Mutations in a minibinder against a DWNN domain-containing protein

Target, a DWNN domain-containing protein from Gouania willdenowi: MAHIHYKFSSKLSYATVVFDSPHITLSDLKNQIMGREKLRAADCDLQITSAQTKEEYTDDNDLIPKGSSVIVRRIPIIGGRSKSSKTHKV

Starting minibinder, 93 residues: SKKLERRQKRIARKVLRFLIRAVKKVPNSKKAREFRAAVKKLKKIYKAFLKNPSAFEEFKAEAVDIMFEYEKEIKEAFGKSAKELMAELQSVQ

Backbone model:
């Protein structure tokens, strides 16, 4: 059993995500945290930062090793539009 | 740009003042103590942002997370949600 320990930046205590591999992708970790916290992807995204290195995980395919501790912040999706990165050509 | 930096400073100050006022109005509780601690942390991040404009994204993300966590407390304090203020903050790059 592998664990990721996560804490919302605004709270004082950690919670745990459990999985069956040496690492978890950022996308999968976000999905598991969202499910556990009853957060809807339509309402918010998550910013995930390593508690150890202080670096933000930004690529959905980033691999986060088991035993890592992360700090979580909620990013609202305001206005009802998807945050798909629409790059408008100038 | 200087225009963007002025917008960032304006909204960051507005958000911090809003949250400080909310903290002062919340009745005593364990949640209120956590809320106060979270806003104290945000104030430190705000001061860092004033020294280094690249820290705006950290301020924004932290402020939004606080408004999510303490939505009930904010509603108790002011009789309204922080949703409009959150949207205003997110509209600034």
């Amino acid at each position: 059993m592998a664990h990721i320990h996560y804490k919302f930046s605004s709270k004082l205590s950690y919670a745990t995500v459990v999985f069956d591999s040496p690492h978890i992708t950022l996308s999968d970790l976000k999905n598991q945290i969202m499910g556990r916290e009853k957060l809807r992807a339509a309402d918010c995204d998550l910013q995930i930062t390593s508690a150890q290195t202080k670096e933000e995980y930004t690529d959905d395919n980033d691999l986060i090793p088991k035993g890592s501790s992360v700090i979580v912040r909620r990013i609202p999706i305001i206005g009802g539009r998807s945050k798909s990165s629409k790059t408008h050509k100038v | 740009s200087k225009k963007l930096e002025r917008r960032q400073k304006r909204i960051a100050r507005k958000v911090l003042r809003f949250l400080i006022r909310a903290v002062k109005k919340v009745p005593n509780s364990k949640k209120a103590r956590e809320f106060r601690a979270a806003v104290k942390k945000l104030k430190k991040i705000y001061k860092a942002f004033l020294k280094n404009p690249s820290a705006f994204e950290e301020f924004k993300a932290e402020a939004v997370d606080i408004m999510f966590e303490y939505e009930k407390e904010i509603k108790e304090a002011f009789g309204k949600s922080a949703k409009e203020l959150m949207a205003e903050l997110q509209s600034v790059q």

The target site comprised a loop from Ser9 to Leu12, strand residues Phe8, Gln47 and Val72 to Pro76, and the loop residue Ile78. The binder's third helix presented acidic side chains to target Lys11, Arg73 and Arg74, and nonpolar ones to target Pro76, with helices 2 and 4 adding flanking contacts.

All structures and outcomes were computed predictions, untested by experiment. Each trial mutated the best binder so far, the incumbent, and was compared with it; only improvements were carried forward.

Trial 1. Mutating glutamine 8 to arginine left predicted affinity about the same. Neither side chain, on helix 1, made steady contact with the target.

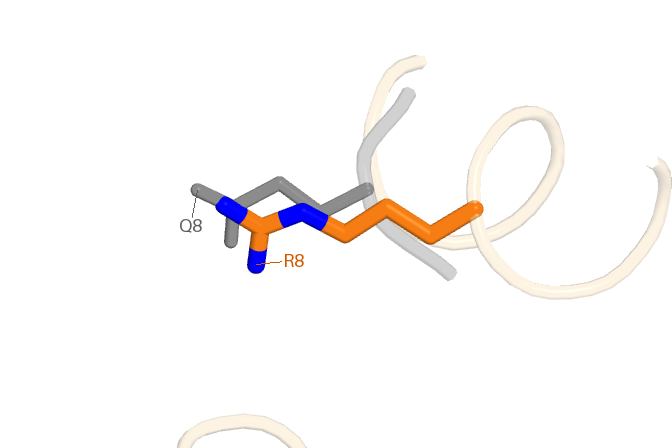
Glutamine 8 to arginine, with the old side chain gray and the new orange; target residues, otherwise blue, are too distant to appear. In every panel, a dashed line is a polar contact in that particular model; the text goes by what most predictions agree on, which may be fewer bonds.

Trial 2. Changing glutamate 69 to serine weakened the modelled interaction. On helix 3, the glutamate had rested against target Lys11 and formed a salt bridge with target Arg74. The variant could not be placed reliably, but short, neutral serine presumably gave up that pairing.

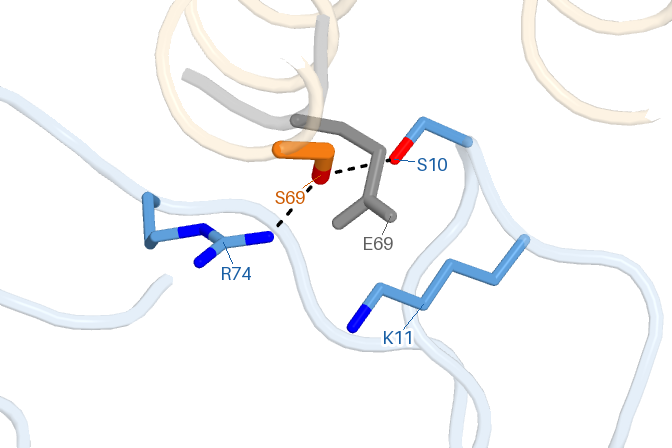
Glutamate 69 to serine, with target Ser10, Lys11 and Arg74.

Trial 3. Lysine 41 to arginine, combined with aspartate 65 to tyrosine, decreased predicted affinity. Binder Lys41, on helix 2, had hydrogen-bonded to target Ser9, while binder Asp65, on helix 3, had hydrogen-bonded to target Ser10 and paired with target Arg74. No dependable pose emerged, and the two effects could not be separated.

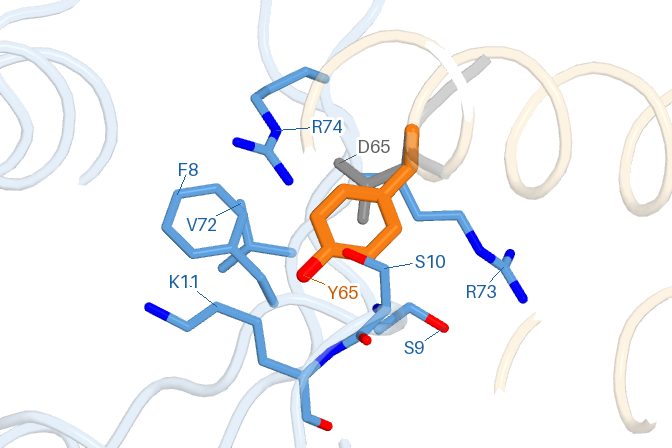
Aspartate 65 to tyrosine, laid onto the earlier pose, with target Phe8 to Lys11 and Val72 to Arg74.

Trial 4. Mutating phenylalanine 68 to leucine increased predicted affinity, giving a new incumbent. Both helix 3 side chains lay against target Arg74 and Pro76, and binder Met86 lost its contact with that proline. The smaller leucine may have fitted more easily, though the contacts alone did not explain the gain.

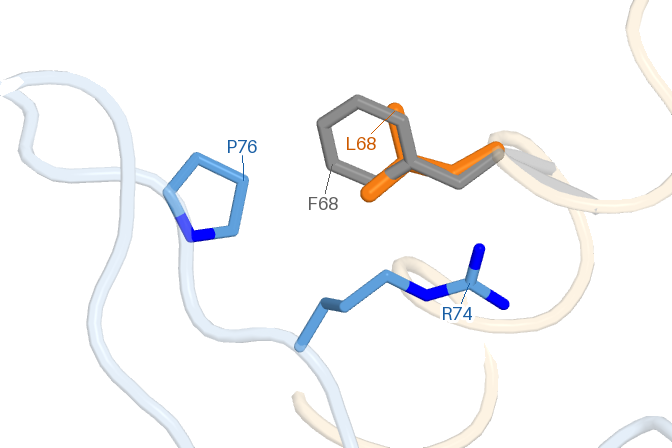
Phenylalanine 68 to leucine, the old binder laid onto the new pose, with target Arg74 and Pro76.

Trial 5. With alanine 61 to leucine, the modelled interaction became stronger, and the mutation was kept. The helix 3 alanine had only grazed target Gln47, Arg73 and Arg74. Leucine reached target Ile75, probably burying more nonpolar surface.

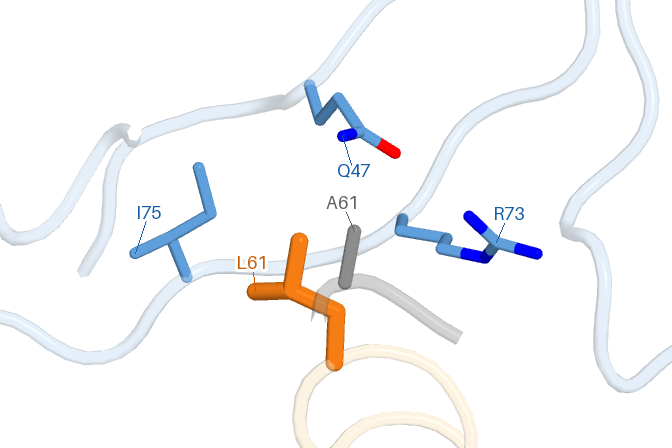
Alanine 61 to leucine, with target Gln47, Arg73 and Ile75.

Trial 6. Glutamate 69 to tyrosine, together with glutamine 90 to phenylalanine, sharply decreased predicted affinity. Binder Glu69 had touched target Ser10 and Lys11 and paired with target Arg74; binder Gln90, on helix 4, had met target Ile78. Losing the charge may have mattered, but the pose was uncertain and neither mutation was tried alone.

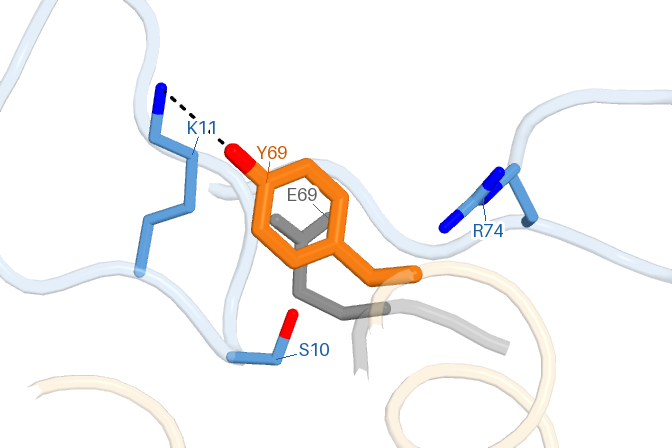
Glutamate 69 to tyrosine, with target Ser10, Lys11 and Arg74.

Trial 7. Changing lysine 41 to threonine made the modelled interaction much weaker. Lysine had hydrogen-bonded to target Ser9, including its backbone, despite the like charge of target Lys7 nearby. Threonine, probably too short, made no lasting contact, and binder Tyr70 lost its packing against target Ser10.

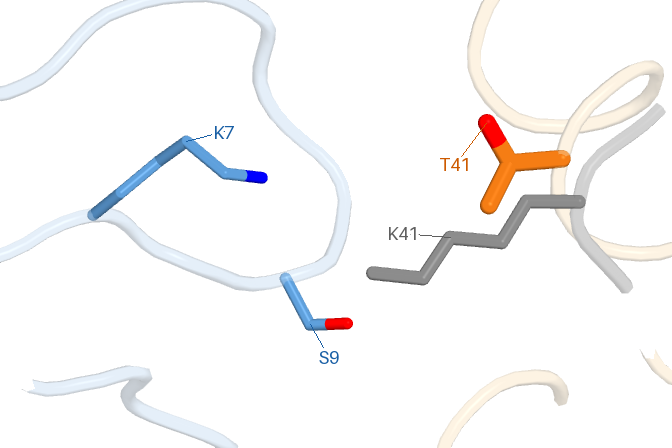
Lysine 41 to threonine, with target Lys7 and Ser9.

Trial 8. Mutating glutamate 69 to glutamine greatly decreased predicted affinity. No reliable pose was found. Because glutamine keeps roughly the size of glutamate without its charge, the result pointed to the importance of the salt bridge with target Arg74.

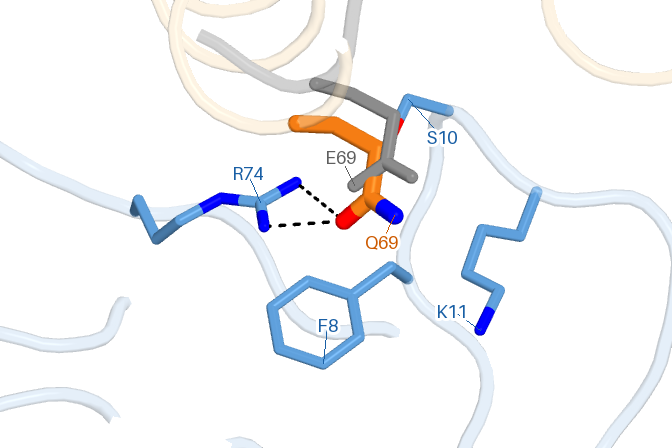
Glutamate 69 to glutamine, with target Phe8, Ser10, Lys11 and Arg74.

Trial 9. Alanine 37 to leucine, paired with serine 91 to alanine, strengthened the modelled interaction, and both entered the incumbent. On helix 2, binder Leu37 settled against target Leu12, which alanine had scarcely reached. Binder position 91, on helix 4, made no steady contact before or after. The added hydrophobic packing was the likelier cause, although it was not isolated.

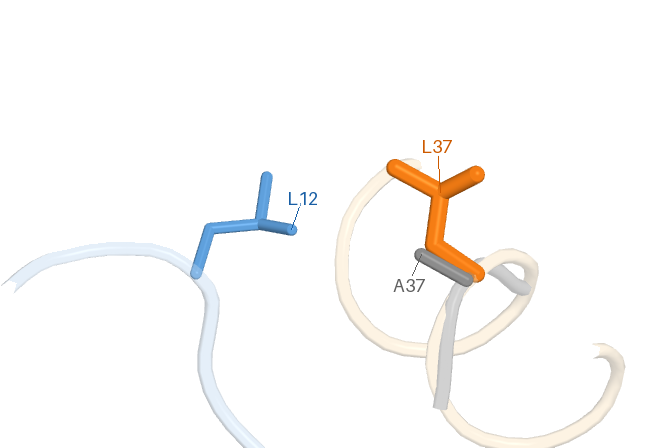
Alanine 37 to leucine, with target Leu12.

Trial 10. With valine 64 to asparagine, predicted affinity decreased. The helix 3 valine had sat against target Pro76, which asparagine only brushed, suggesting that the ring favored a nonpolar partner. Binder Leu68 and Gln90 also lost their packing on that proline, as did binder Asp65 on target Arg73.

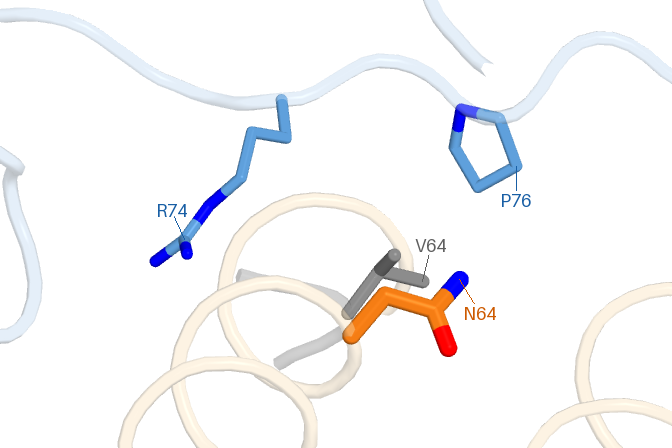
Valine 64 to asparagine, with target Arg74 and Pro76.

Trial 11. Changing leucine 68 to aspartate greatly weakened the modelled interaction. Leucine had leaned on target Arg74 and Pro76, whereas the variant had no trustworthy pose. Despite the neighboring arginine, this position appeared to need nonpolar contact more than negative charge.

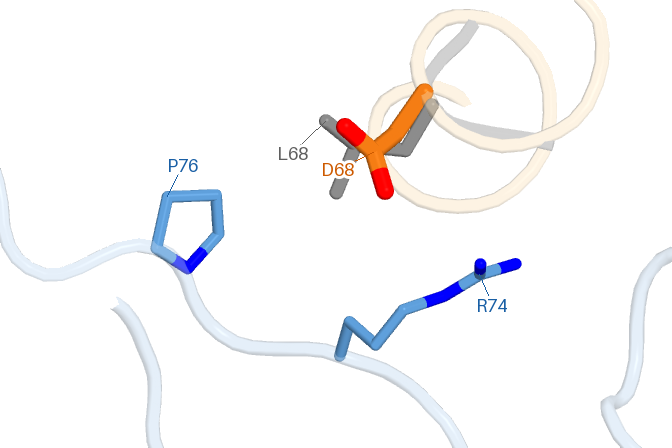
Leucine 68 to aspartate, laid onto the earlier pose, with target Arg74 and Pro76.

Trial 12. Mutating glutamate 69 to leucine caused a large decrease in predicted affinity. In this incumbent, the glutamate formed salt bridges with both target Lys11 and Arg74. The variant's placement was uncertain, but hydrophobic bulk apparently could not replace the charge.

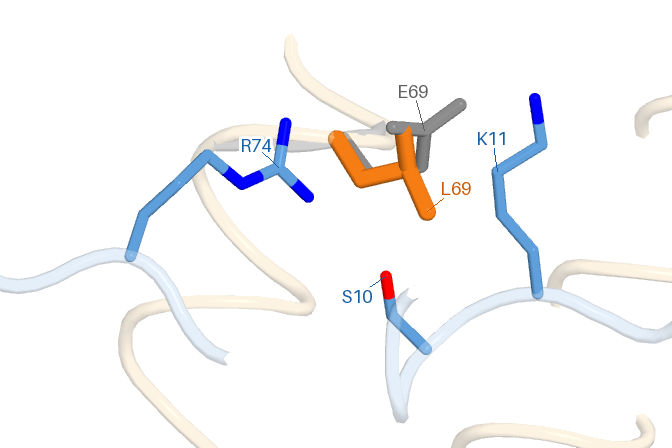
Glutamate 69 to leucine, laid onto the earlier pose, with target Ser10, Lys11 and Arg74.

Trial 13. With glutamine 90 to aspartate, the modelled interaction became weaker. Glutamine had spanned target Pro76 and Ile78; aspartate touched only the latter. Packing was also lost between binder Asp65 and target Arg73, and between binder Leu68 and target Pro76. A short, charged side chain probably suited this nonpolar patch poorly.

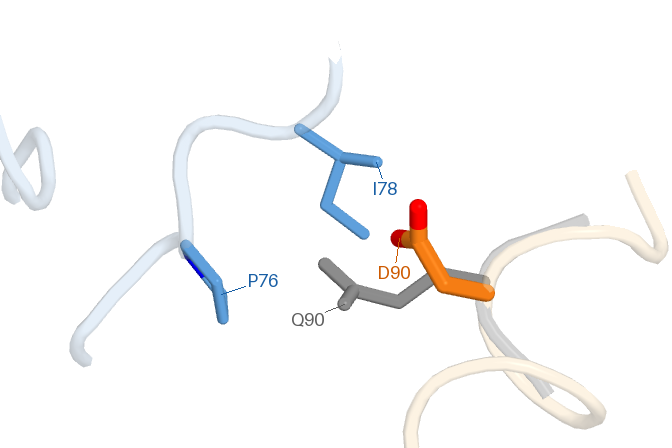
Glutamine 90 to aspartate, with target Pro76 and Ile78.

Trial 14. Changing aspartate 65 to asparagine decreased predicted affinity steeply. Asparagine still hydrogen-bonded to target Arg74, but lost the salt bridge and the contacts with target Ser10, which plausibly explained the drop. Elsewhere, binder Leu61 gained contact with target Arg73, binder Leu68 left target Pro76, and binder Lys41 lost a hydrogen bond to target Ser9.

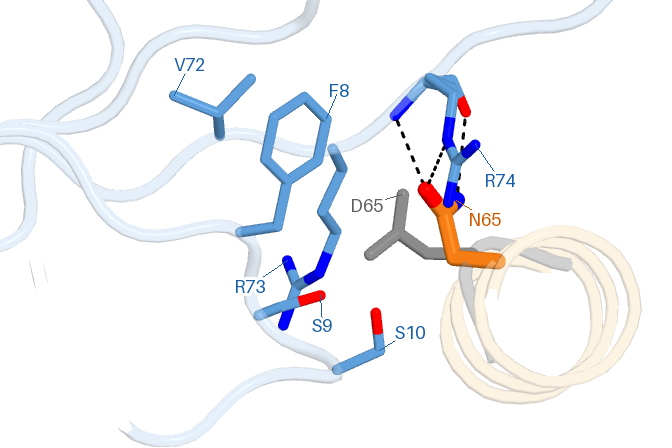
Aspartate 65 to asparagine, with target Phe8 to Ser10 and Val72 to Arg74.

Trial 15. Leucine 68 to glutamine, combined with glutamine 90 to lysine, made the modelled interaction far weaker. Both original residues had touched target Pro76, and the variant could not be positioned with confidence. Polarity beside the proline, positive charge near a basic site, or both may have been responsible.

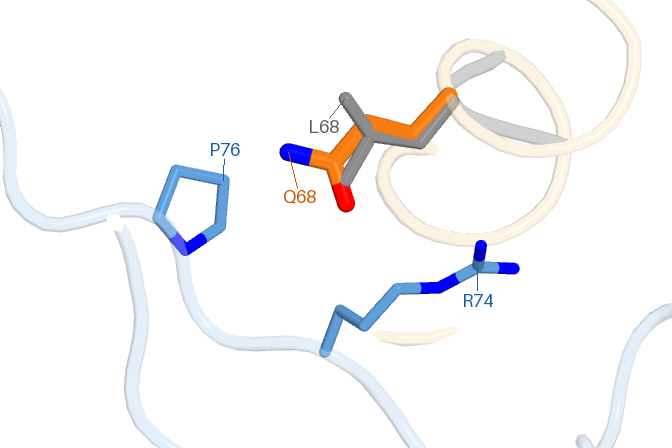
Leucine 68 to glutamine, laid onto the earlier pose, with target Arg74 and Pro76.

Trial 16. Mutating aspartate 65 to glutamate greatly increased predicted affinity, and the variant became the incumbent. Glutamate kept the salt bridge with target Arg74 and hydrogen bonds to its backbone and to target Ser10, while newly reaching target Phe8. Binder Glu62 gained packing against target Arg73, although binder Lys41 lost a hydrogen bond to target Ser9. The extra methylene group probably extended the packing while preserving the charge.

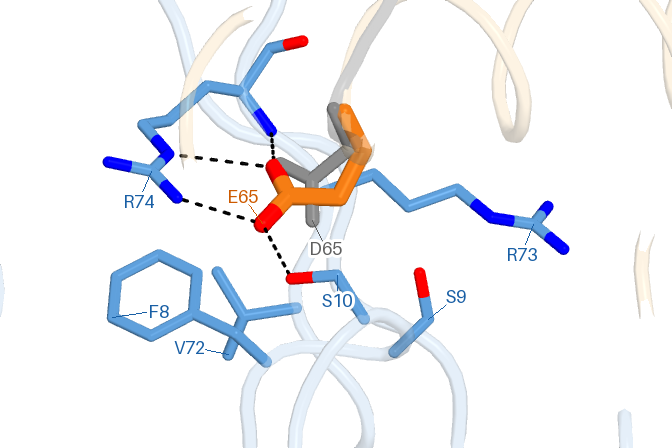
Aspartate 65 to glutamate, with target Phe8 to Ser10 and Val72 to Arg74.

Trial 17. With glutamate 62 to arginine, the modelled interaction became much weaker. The helix 3 glutamate had hydrogen-bonded to target Ser9 and formed a salt bridge with target Arg73. No dependable pose resulted; reversing the charge likely turned attraction into repulsion.

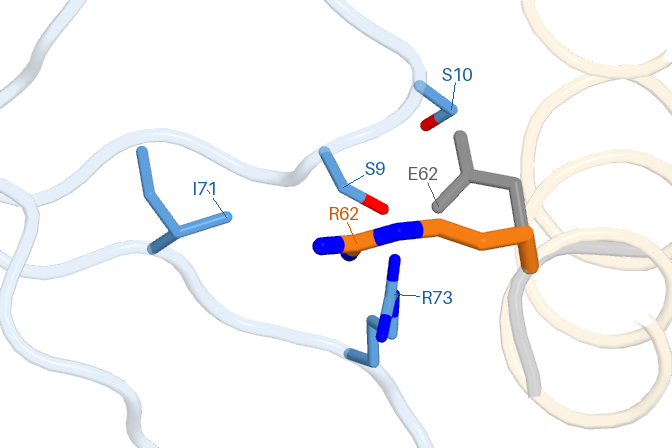
Glutamate 62 to arginine, laid onto the earlier pose, with target Ser9, Ser10, Ile71 and Arg73.

Trial 18. Changing glutamate 58 to asparagine left predicted affinity essentially unchanged, and the incumbent stayed. A hydrogen bond replaced the salt bridge to target Arg73, and binder Leu61 gained contact with that arginine. Charge seemed dispensable at this helix 3 position.

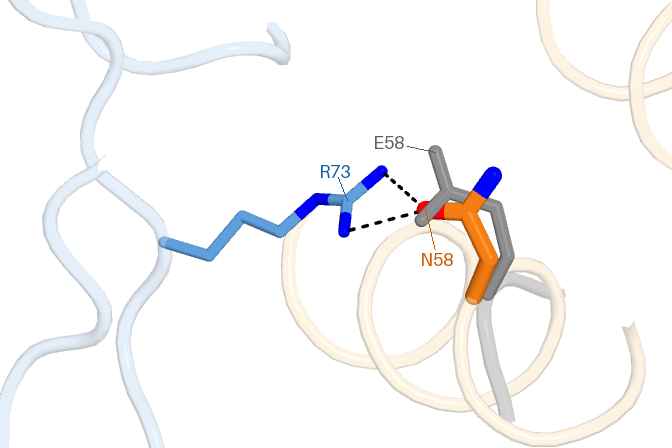
Glutamate 58 to asparagine, with target Arg73.

The best design overall came from trial 16: SKKLERRQKRIARKVLRFLIRAVKKVPNSKKAREFRLAVKKLKKIYKAFLKNPSAFEEFKLEAVEIMLEYEKEIKEAFGKSAKELMAELQAVQ

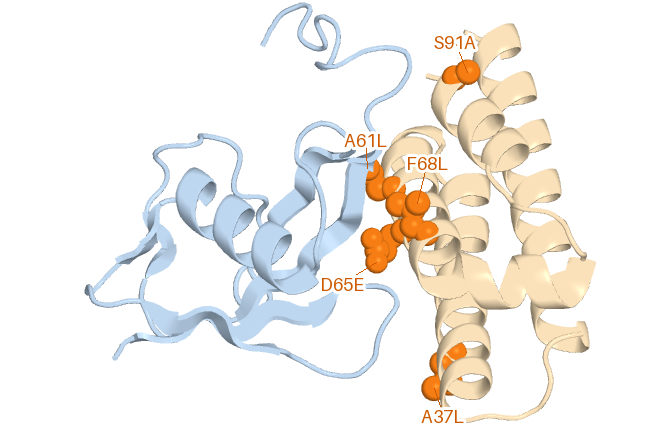
The final complex, with the target pale blue, the binder pale orange and side chains differing from the start as orange spheres.

This binder carried the new residues Leu37, Leu61, Glu65, Leu68 and Ala91. Its interface was modelled with confidence, and its predicted affinity was far above that of the start.

The predictions favored glutamates at binder positions 62, 65 and 69, facing target Ser9 to Lys11, Arg73 and Arg74. Position 65 appeared to benefit from both charge and reach, and binder Lys41 supplied a long hydrogen-bond donor for the backbone of target Ser9. Around this polar center, they favored aliphatic side chains: binder Val64 and Leu68 against target Pro76, probably binder Leu37 against target Leu12, and binder Leu61, although its contact with target Ile75 was not evident in the final model. Binder Gln90 was retained beside target Ile78.

The predictions argued against removing or reversing the charges of those central glutamates, shortening binder Lys41, placing polar side chains at binder positions 64 or 68, or putting aspartate at binder position 90.